# A helical minibinder against a bacterial peroxiredoxin

## The starting design and how it sits

The starting design is a 93-residue minibinder that lays two of its helices against a bacterial peroxiredoxin.

Target sequence: MTTFLKVGDKAPDFSLSATGDTTVRLYDALKQGPVLLLFYPLDWSPVCTKELCGINDGFREFKNLGIQVLGISVDSVFSHGAFAEKHGISFPLLSDFNREVCTLYGVKHEEILGLKGIAKRSVFIIDTSGFLRFVWVSDDPSVMPDMDEIKRQIKALR

Starting binder sequence: GIDALDFFEEYFDLEDFSEEDREQLDDILNKMPALLRLYGKKDPEEAYDYVRDLMNSQMRSFAKALGFSPEEEAKFLAAADKFFEEIYREEFA

The predicted pose of the binder on its target:
């Protein structure tokens, strides 16, 4: 049974392999500050490239606002590593290779783009206590999140 | 479409791959047709170069993690090139 997370819910914990030969555990990251989780369908696709590069261009602003950005897709760490290198992505890309985290967050496409079990484009903002402060999920992989709204929500964490 | 691991195995011996290694190789290969379709709508020839390069970047990183010798890596990339030619032909022939 798929569960839809909403504002005020406790964000489920997880640990995933990430770029830079690292492992990221959500609740360890939350000890350092609030987190923006960015789920996306597929490394290298035109829409995902535009989205991630757009967030990366504003990465200093996100750091100045005190939020950590974590990108998540079901791609392998080898795809993430090559993709981050090619496009100069500075924030961690986490590999949900086994679809466990996108399932846990209720953001898994059953089948789309000829692929099974890839993540829906979505944004979760999580405060340091582990509570969801913003949730946006799209069933349409071509729809981009509203970056101005995300910035407003991050500022509202204060 | 083609079974990526069955096709790849015609050109490169996977006998010593763990189940995890096979799954990771399969993931790299199976995403290439989707990327070809997404980039190839306007200009298939430009999509060829771009998507082949991003596939091979992933394959080199994977070969390094597996500890391949230069000779093994060259064979591995050649098998990836064979696979890429087949999926390109299937998408745009």

All structures and outcomes here are computed rather than measured, with each effect reflecting how a structure prediction model rates the interface.

Binder helix 2 runs mostly along target loops. Its E23, Q24 and D27 gather around target F97, K31 forms a salt bridge with target D75, and L35, L38 and Y39 cover target L42, W44, S45 and P46. On binder helix 3, L54 meets target W44, while Q58, F62 and A65 face the target helix bearing F78 and S79.

Each round mutates the current lead, initially the starting design, and is judged against it.

## The surface around target F78 and S79

Round 1 makes F62Y, adding a hydroxyl to a binder ring that rests on target F78. Predicted binding is unchanged, and the starting design stays. The tyrosine lies against F78 too, and its hydroxyl appears to find no partner on the target.

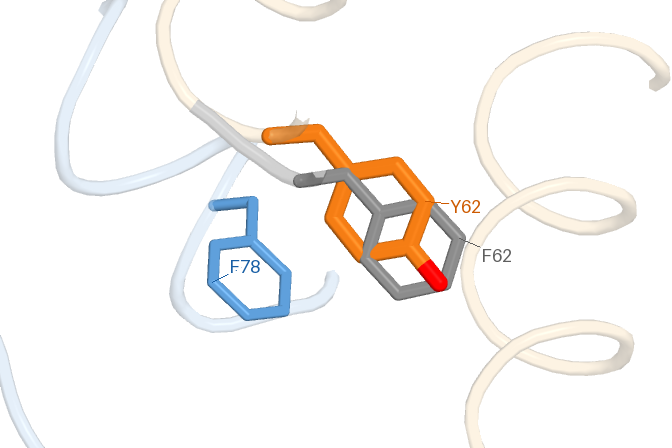
Binder mutation F62Y beside target F78, with the old side chain in gray, the new one in orange and the target in blue. Throughout, dashed lines are the polar contacts of just the one model drawn; only those that persist from model to model count as bonds in the text.

Round 2 introduces Q58I on helix 3, where the glutamine touches target S79 and hydrogen bonds to it. The design is predicted to bind far better and becomes the current lead. Isoleucine gives up the hydrogen bond but stays against S79 and also reaches target W44 and F78. Burying a branched, nonpolar side chain between two aromatic residues is probably worth more than a surface hydrogen bond, for which water competes.

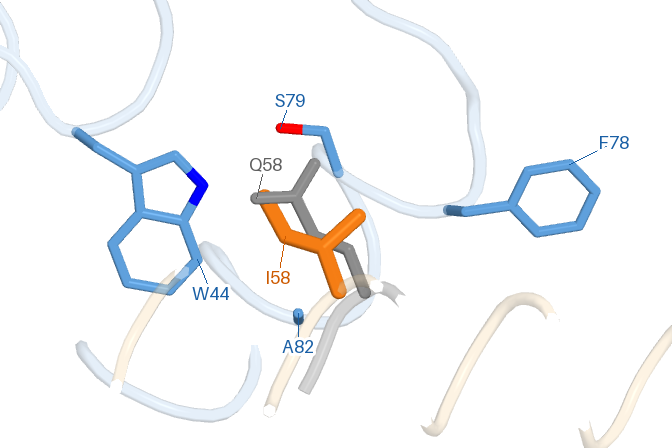
Binder mutation Q58I with target W44, F78, S79 and A82.

## Target F97, F78 and D75

Round 3 combines E23D+F62G. Binder E23 sits against target F97, and binder F62 against target F78. The modelled interface deteriorates sharply, and both mutations are dropped. D23 still meets F97, whereas G62 hardly reaches F78. Glycine is the likelier cause, since it removes a large nonpolar side chain and tends to destabilize helices, but neither mutation is tested alone.

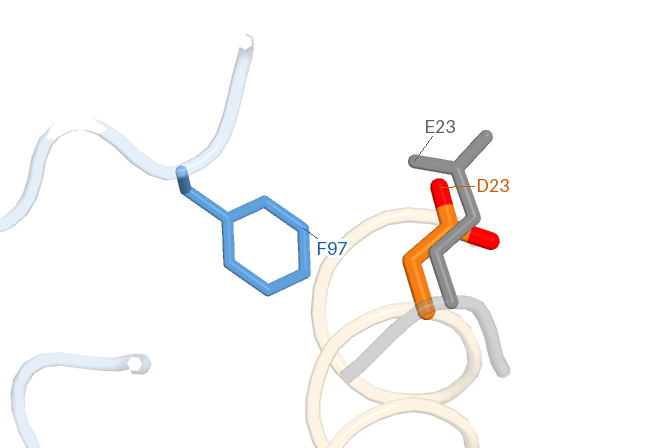
Binder mutation E23D next to target F97.

Round 4 tries K31N on helix 2. The lysine lies along target L42 and L115 and pairs its charge with target D75. Predicted binding is greatly reduced, so K31 stays. Asparagine still touches L42 and hydrogen bonds to D75, but loses L115 and the salt bridge. Lysine seems to do two jobs here, covering the leucines with its carbon chain and meeting the acid with its amine, and a short, neutral amide does each only in part.

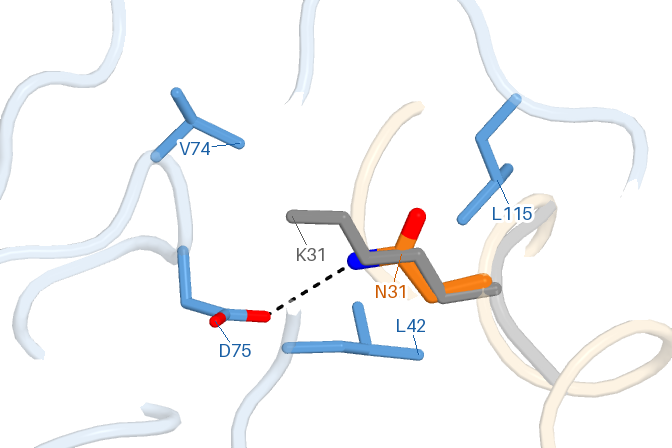
Binder mutation K31N among target L42, V74, D75 and L115.

## The target helix from F78 to E85

Round 5 makes S57A at a helix 3 position that only grazes target A82. The mutation is predicted to be neutral and is not kept. Alanine is just as marginal a neighbor to A82, which suggests that the serine hydroxyl contributes little to the interface.

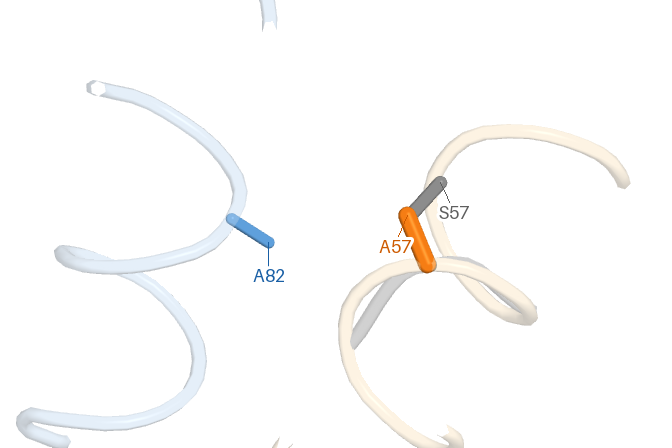
Binder mutation S57A near target A82.

Round 6 brings in S61R+A65H, replacing two small helix 3 residues that both touch target F78. The modelled interface improves, and the pair joins Q58I in the current lead. Both new residues keep contact with F78. R61 also extends over target G81 and A82, hydrogen bonds to the G81 backbone and forms a salt bridge with target E85. This added reach makes arginine the more plausible source of the gain, although a contribution from histidine cannot be excluded.

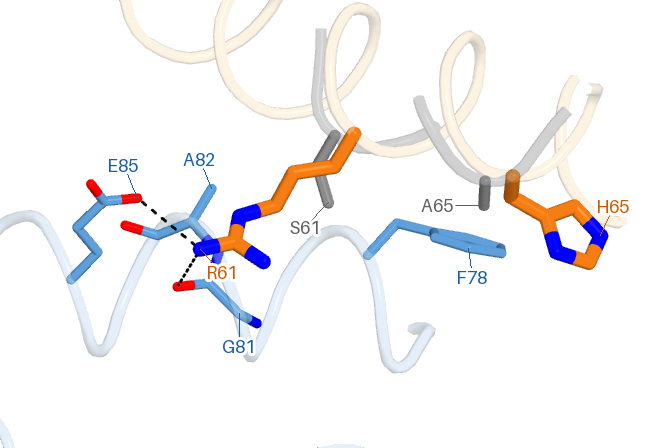
Binder mutations S61R+A65H with target F78, G81, A82 and E85.

## Binder helix 2 along the target loops

Round 7 tests Q24Y+L38Y. In the current lead, binder Q24 touches target F78 and F97, and binder L38 touches target P46 and L113. The variant is predicted to bind worse and is set aside. Both tyrosines keep the old partners, with Y24 adding target S76 and Y38 adding target S45. However, binder A34 leaves target L115, binder L35 leaves target S45, and binder R37 loses its hydrogen bond to the target L113 backbone. The losses cluster near position 38, so the larger ring may keep its neighbors from settling onto the loops.

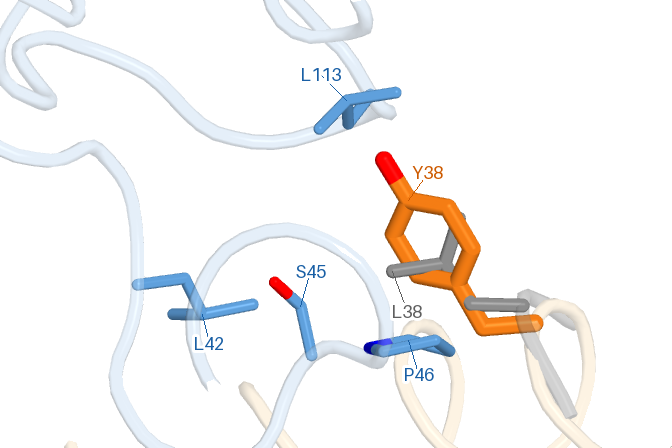
Binder mutation L38Y with target L42, S45, P46 and L113.

Round 8 applies K31N to the lead that now carries R61 and H65, where the lysine still spans target L42, L115 and D75. The mutation is predicted to be deleterious and is discarded. Asparagine again keeps L42, loses L115 and trades the salt bridge for a hydrogen bond. Neither the changes on helix 3 nor an added contact between binder L38 and target S45 appear to make up for the lysine.

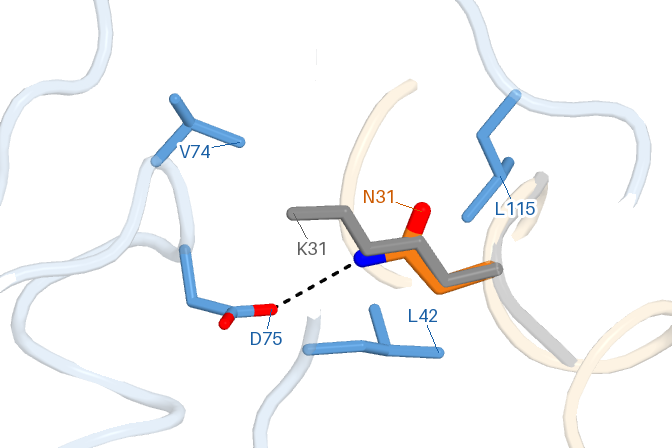
Binder mutation K31N beside target L42, V74, D75 and L115.

Round 9 makes D27Q. The binder aspartate rests on target F97 and lies close to another negative charge, target D75. Predicted binding is reduced, and D27 is retained. Glutamine keeps the F97 contact, removes the like-charge pairing and hydrogen bonds to the backbone of target V74 and S76. All of that looks favorable, so the contacts do not explain the result.

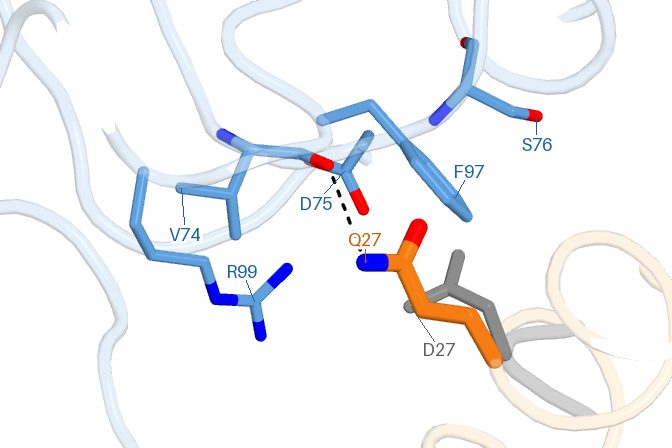
Binder mutation D27Q with target V74, D75, S76, F97 and R99.

Round 10 pairs N30R+K31N. Binder N30 only brushes target L115, while K31 has its leucine contacts and its salt bridge to target D75. The design is predicted to bind far worse, leaving the current lead in place. R30 remains at the fringe of L115, and N31 holds only target L42. The arginine does not take over the bond to D75, so a positive charge one position away is apparently no substitute.

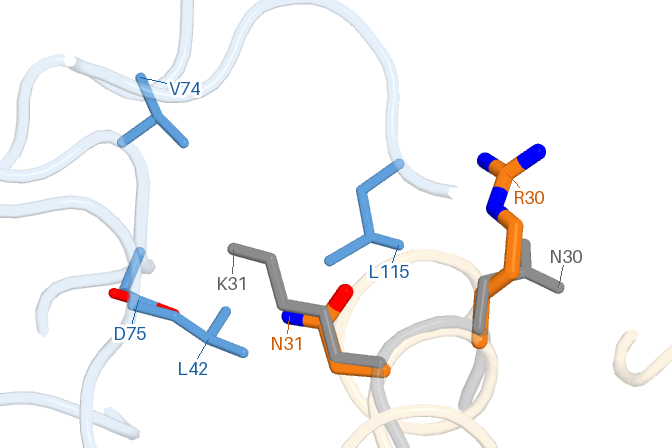
Binder mutations N30R+K31N with target L42, V74, D75 and L115.

## The rings of target F78 and F97

Round 11 puts F62L at the binder phenylalanine that leans on target F78. The modelled interface holds steady, and F62 stays. Leucine maintains the F78 contact, and elsewhere binder L38 picks up target S45. Together with the tyrosine and glycine variants, this suggests that position 62 needs some nonpolar bulk, which need not be aromatic.

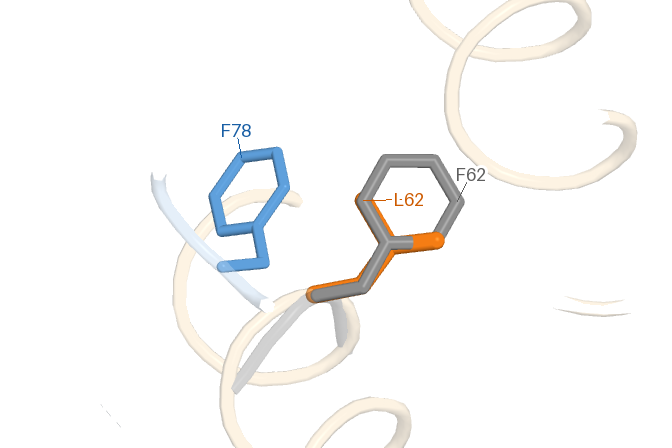
Binder mutation F62L against target F78.

Round 12 uses Q24N to shorten the binder amide that touches target F78 and F97. Predicted binding is essentially unchanged, and the mutation is not carried forward. Asparagine still reaches both rings, so the extra methylene of glutamine seems dispensable.

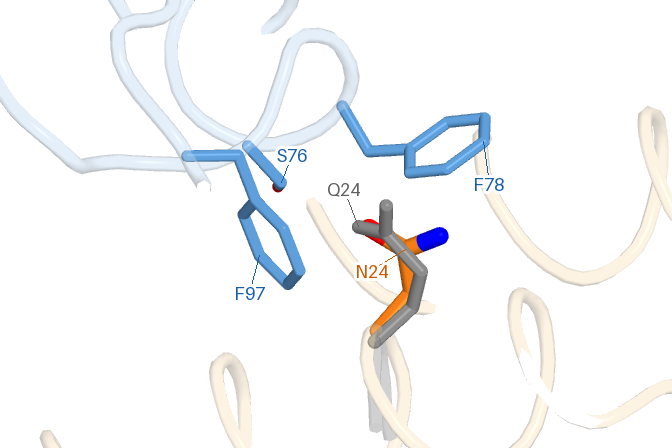
Binder mutation Q24N with target S76, F78 and F97.

## The target loops around W44 and L113

Round 13 makes L38Y+D81E. Binder L38 lies against target P46 and L113, while binder D81, on helix 4, has no lasting contact with the target. Predicted binding is strongly reduced, and neither mutation is kept. E81 also stays clear of the target, and Y38 adds target S45 to the leucine's contacts. As in round 7, binder A34 loses target L115 and binder R37 loses its bond to the L113 backbone. The same losses in two different pairings point to tyrosine fitting poorly at 38, though it is never tested alone.

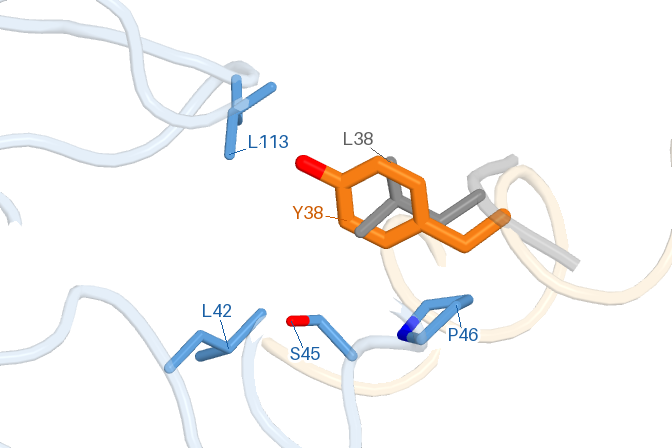
Binder mutation L38Y among target L42, S45, P46 and L113.

Round 14 joins K31N+I87V, changing the lysine that bridges target L42, L115 and D75 along with a helix 4 residue that has no stable target partner. The modelled interface deteriorates severely, and the current lead stands. N31 only skims all three of the lysine's partners, and V87 makes no firm contact. Binder L38 gains target S45 and binder Y39 gains packing against target W44, without rescuing the design. Losing the lysine probably accounts for much of the drop, though valine could also alter packing within the binder.

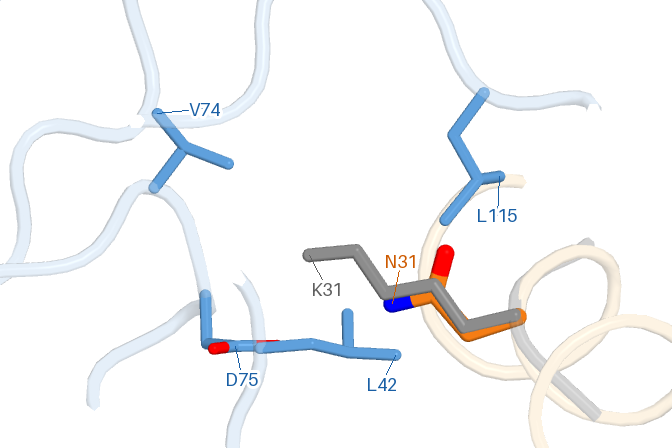
Binder mutation K31N shown with target L42, V74, D75 and L115.

Round 15 places L35P in helix 2, where the leucine nestles against target L42, W44 and S45. The mutation is predicted to be highly deleterious and is rejected. Proline keeps only W44, and binder A34 and R37 lose their hold on target L115 and L113. Binder K31 gains a hydrogen bond to the target V74 backbone but comes near the positive charge of target R99, while binder D27 is no longer close to target D75. Proline lacks the backbone NH that a helix relies on, and such widespread changes suggest that helix 2 bends or shifts.

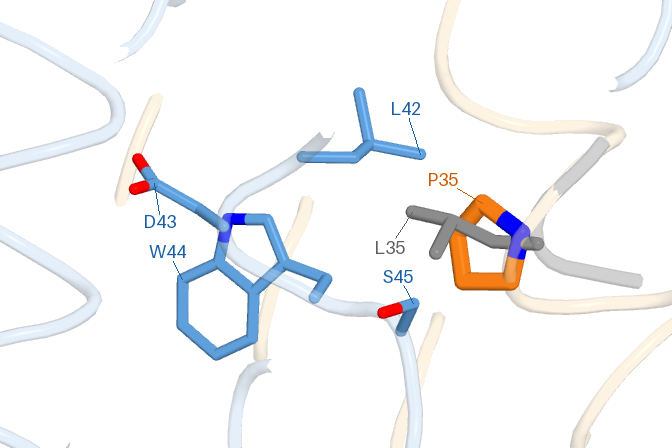
Binder mutation L35P with target L42, D43, W44 and S45.

Round 16 tries R37F, replacing the binder arginine that hydrogen bonds to the backbone of target L113. The variant is predicted to bind about as well as the current lead, which keeps R37. Phenylalanine lies against L113 instead, so nonpolar contact may offset the lost bond. This also suggests that losing that bond is not the whole explanation for rounds 7, 13 and 15.

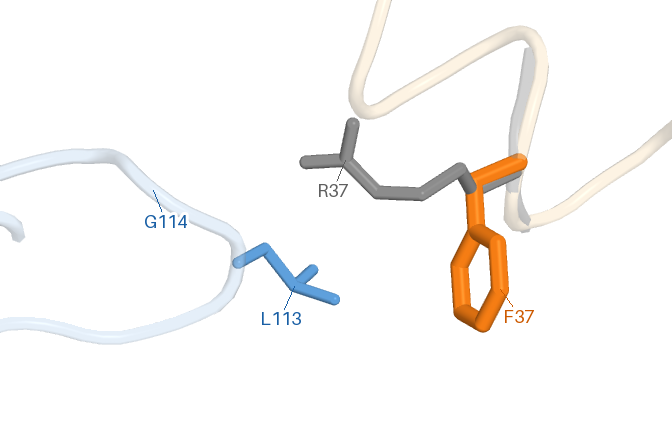
Binder mutation R37F next to target L113 and G114.

Round 17 combines K31F+Y39W. Binder K31 contacts target L42, L115 and D75, and binder Y39 covers target S45 and P46 while hydrogen bonding to the target W44 backbone. The design is predicted to bind much worse, and both mutations are dropped. W39 reproduces the tyrosine's contacts. F31 touches all three of the lysine's partners but cannot form a salt bridge, and binder D27 is no longer near D75. A nonpolar ring against the D75 carboxylate is the likelier problem, although a cost from the larger tryptophan remains possible.

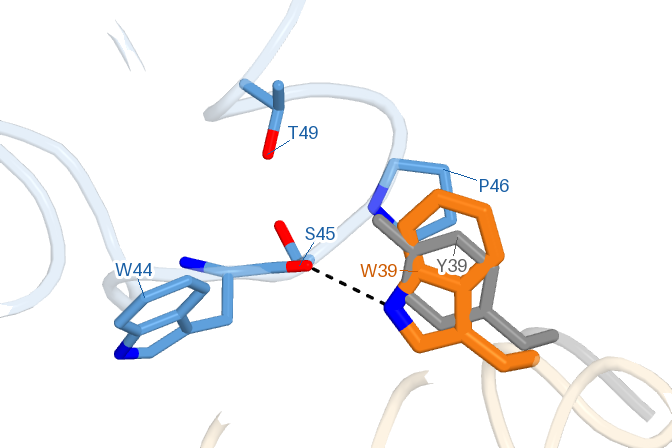
Binder mutation Y39W with target W44, S45, P46 and T49.

## Target G81 and E85

Round 18 makes R61Y. The binder arginine lies across target F78, G81 and A82, with a hydrogen bond to the G81 backbone and a salt bridge to target E85. The mutation is predicted to be neutral, and R61 stays. Tyrosine covers the same residues, keeps the bond to G81, and both touches and hydrogen bonds to E85. Reach and a polar tip therefore seem to matter more here than a positive charge.

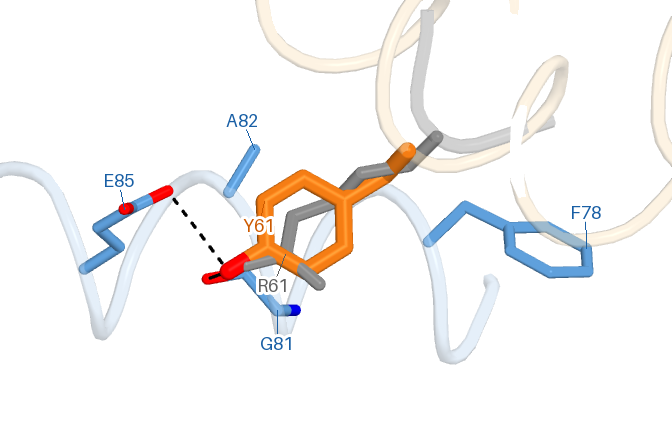
Binder mutation R61Y with target F78, G81, A82 and E85.

## The whole interface

The best design overall is the lead from round 6, which carries Q58I+S61R+A65H. It is predicted to bind far better than the starting design, and its interface is modelled with confidence.

Final binder sequence: GIDALDFFEEYFDLEDFSEEDREQLDDILNKMPALLRLYGKKDPEEAYDYVRDLMNSIMRRFAKHLGFSPEEEAKFLAAADKFFEEIYREEFA

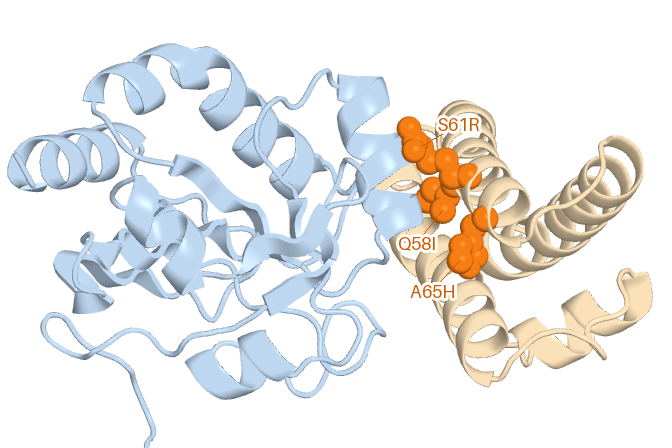
The final complex, with the target in pale blue, the binder in pale orange and the side chains that differ from the start as orange spheres.

On binder helix 3, the predictions favor nonpolar coverage of target W44 and F78. The clearest gain comes from isoleucine at 58, which touches both rings. Position 62 accepts phenylalanine, tyrosine or leucine. Position 61 suits a long side chain with a hydrogen-bonding tip, arginine or tyrosine, that reaches target G81 and E85, though its benefit is seen only alongside binder H65.

On binder helix 2, they favor lysine at 31, where one side chain covers target L42 and L115 and pairs with target D75. They also favor keeping leucine at 35 and 38, and aspartate over glutamine at 27 despite the nearby like charge. Position 24 accepts either amide, and position 37 takes arginine or phenylalanine.

The predictions argue against asparagine at 31 and proline at 35. On the less direct evidence of paired mutations, they also disfavor phenylalanine at 31, glycine at 62 and tyrosine at 38, where the added contact comes with losses at neighboring positions.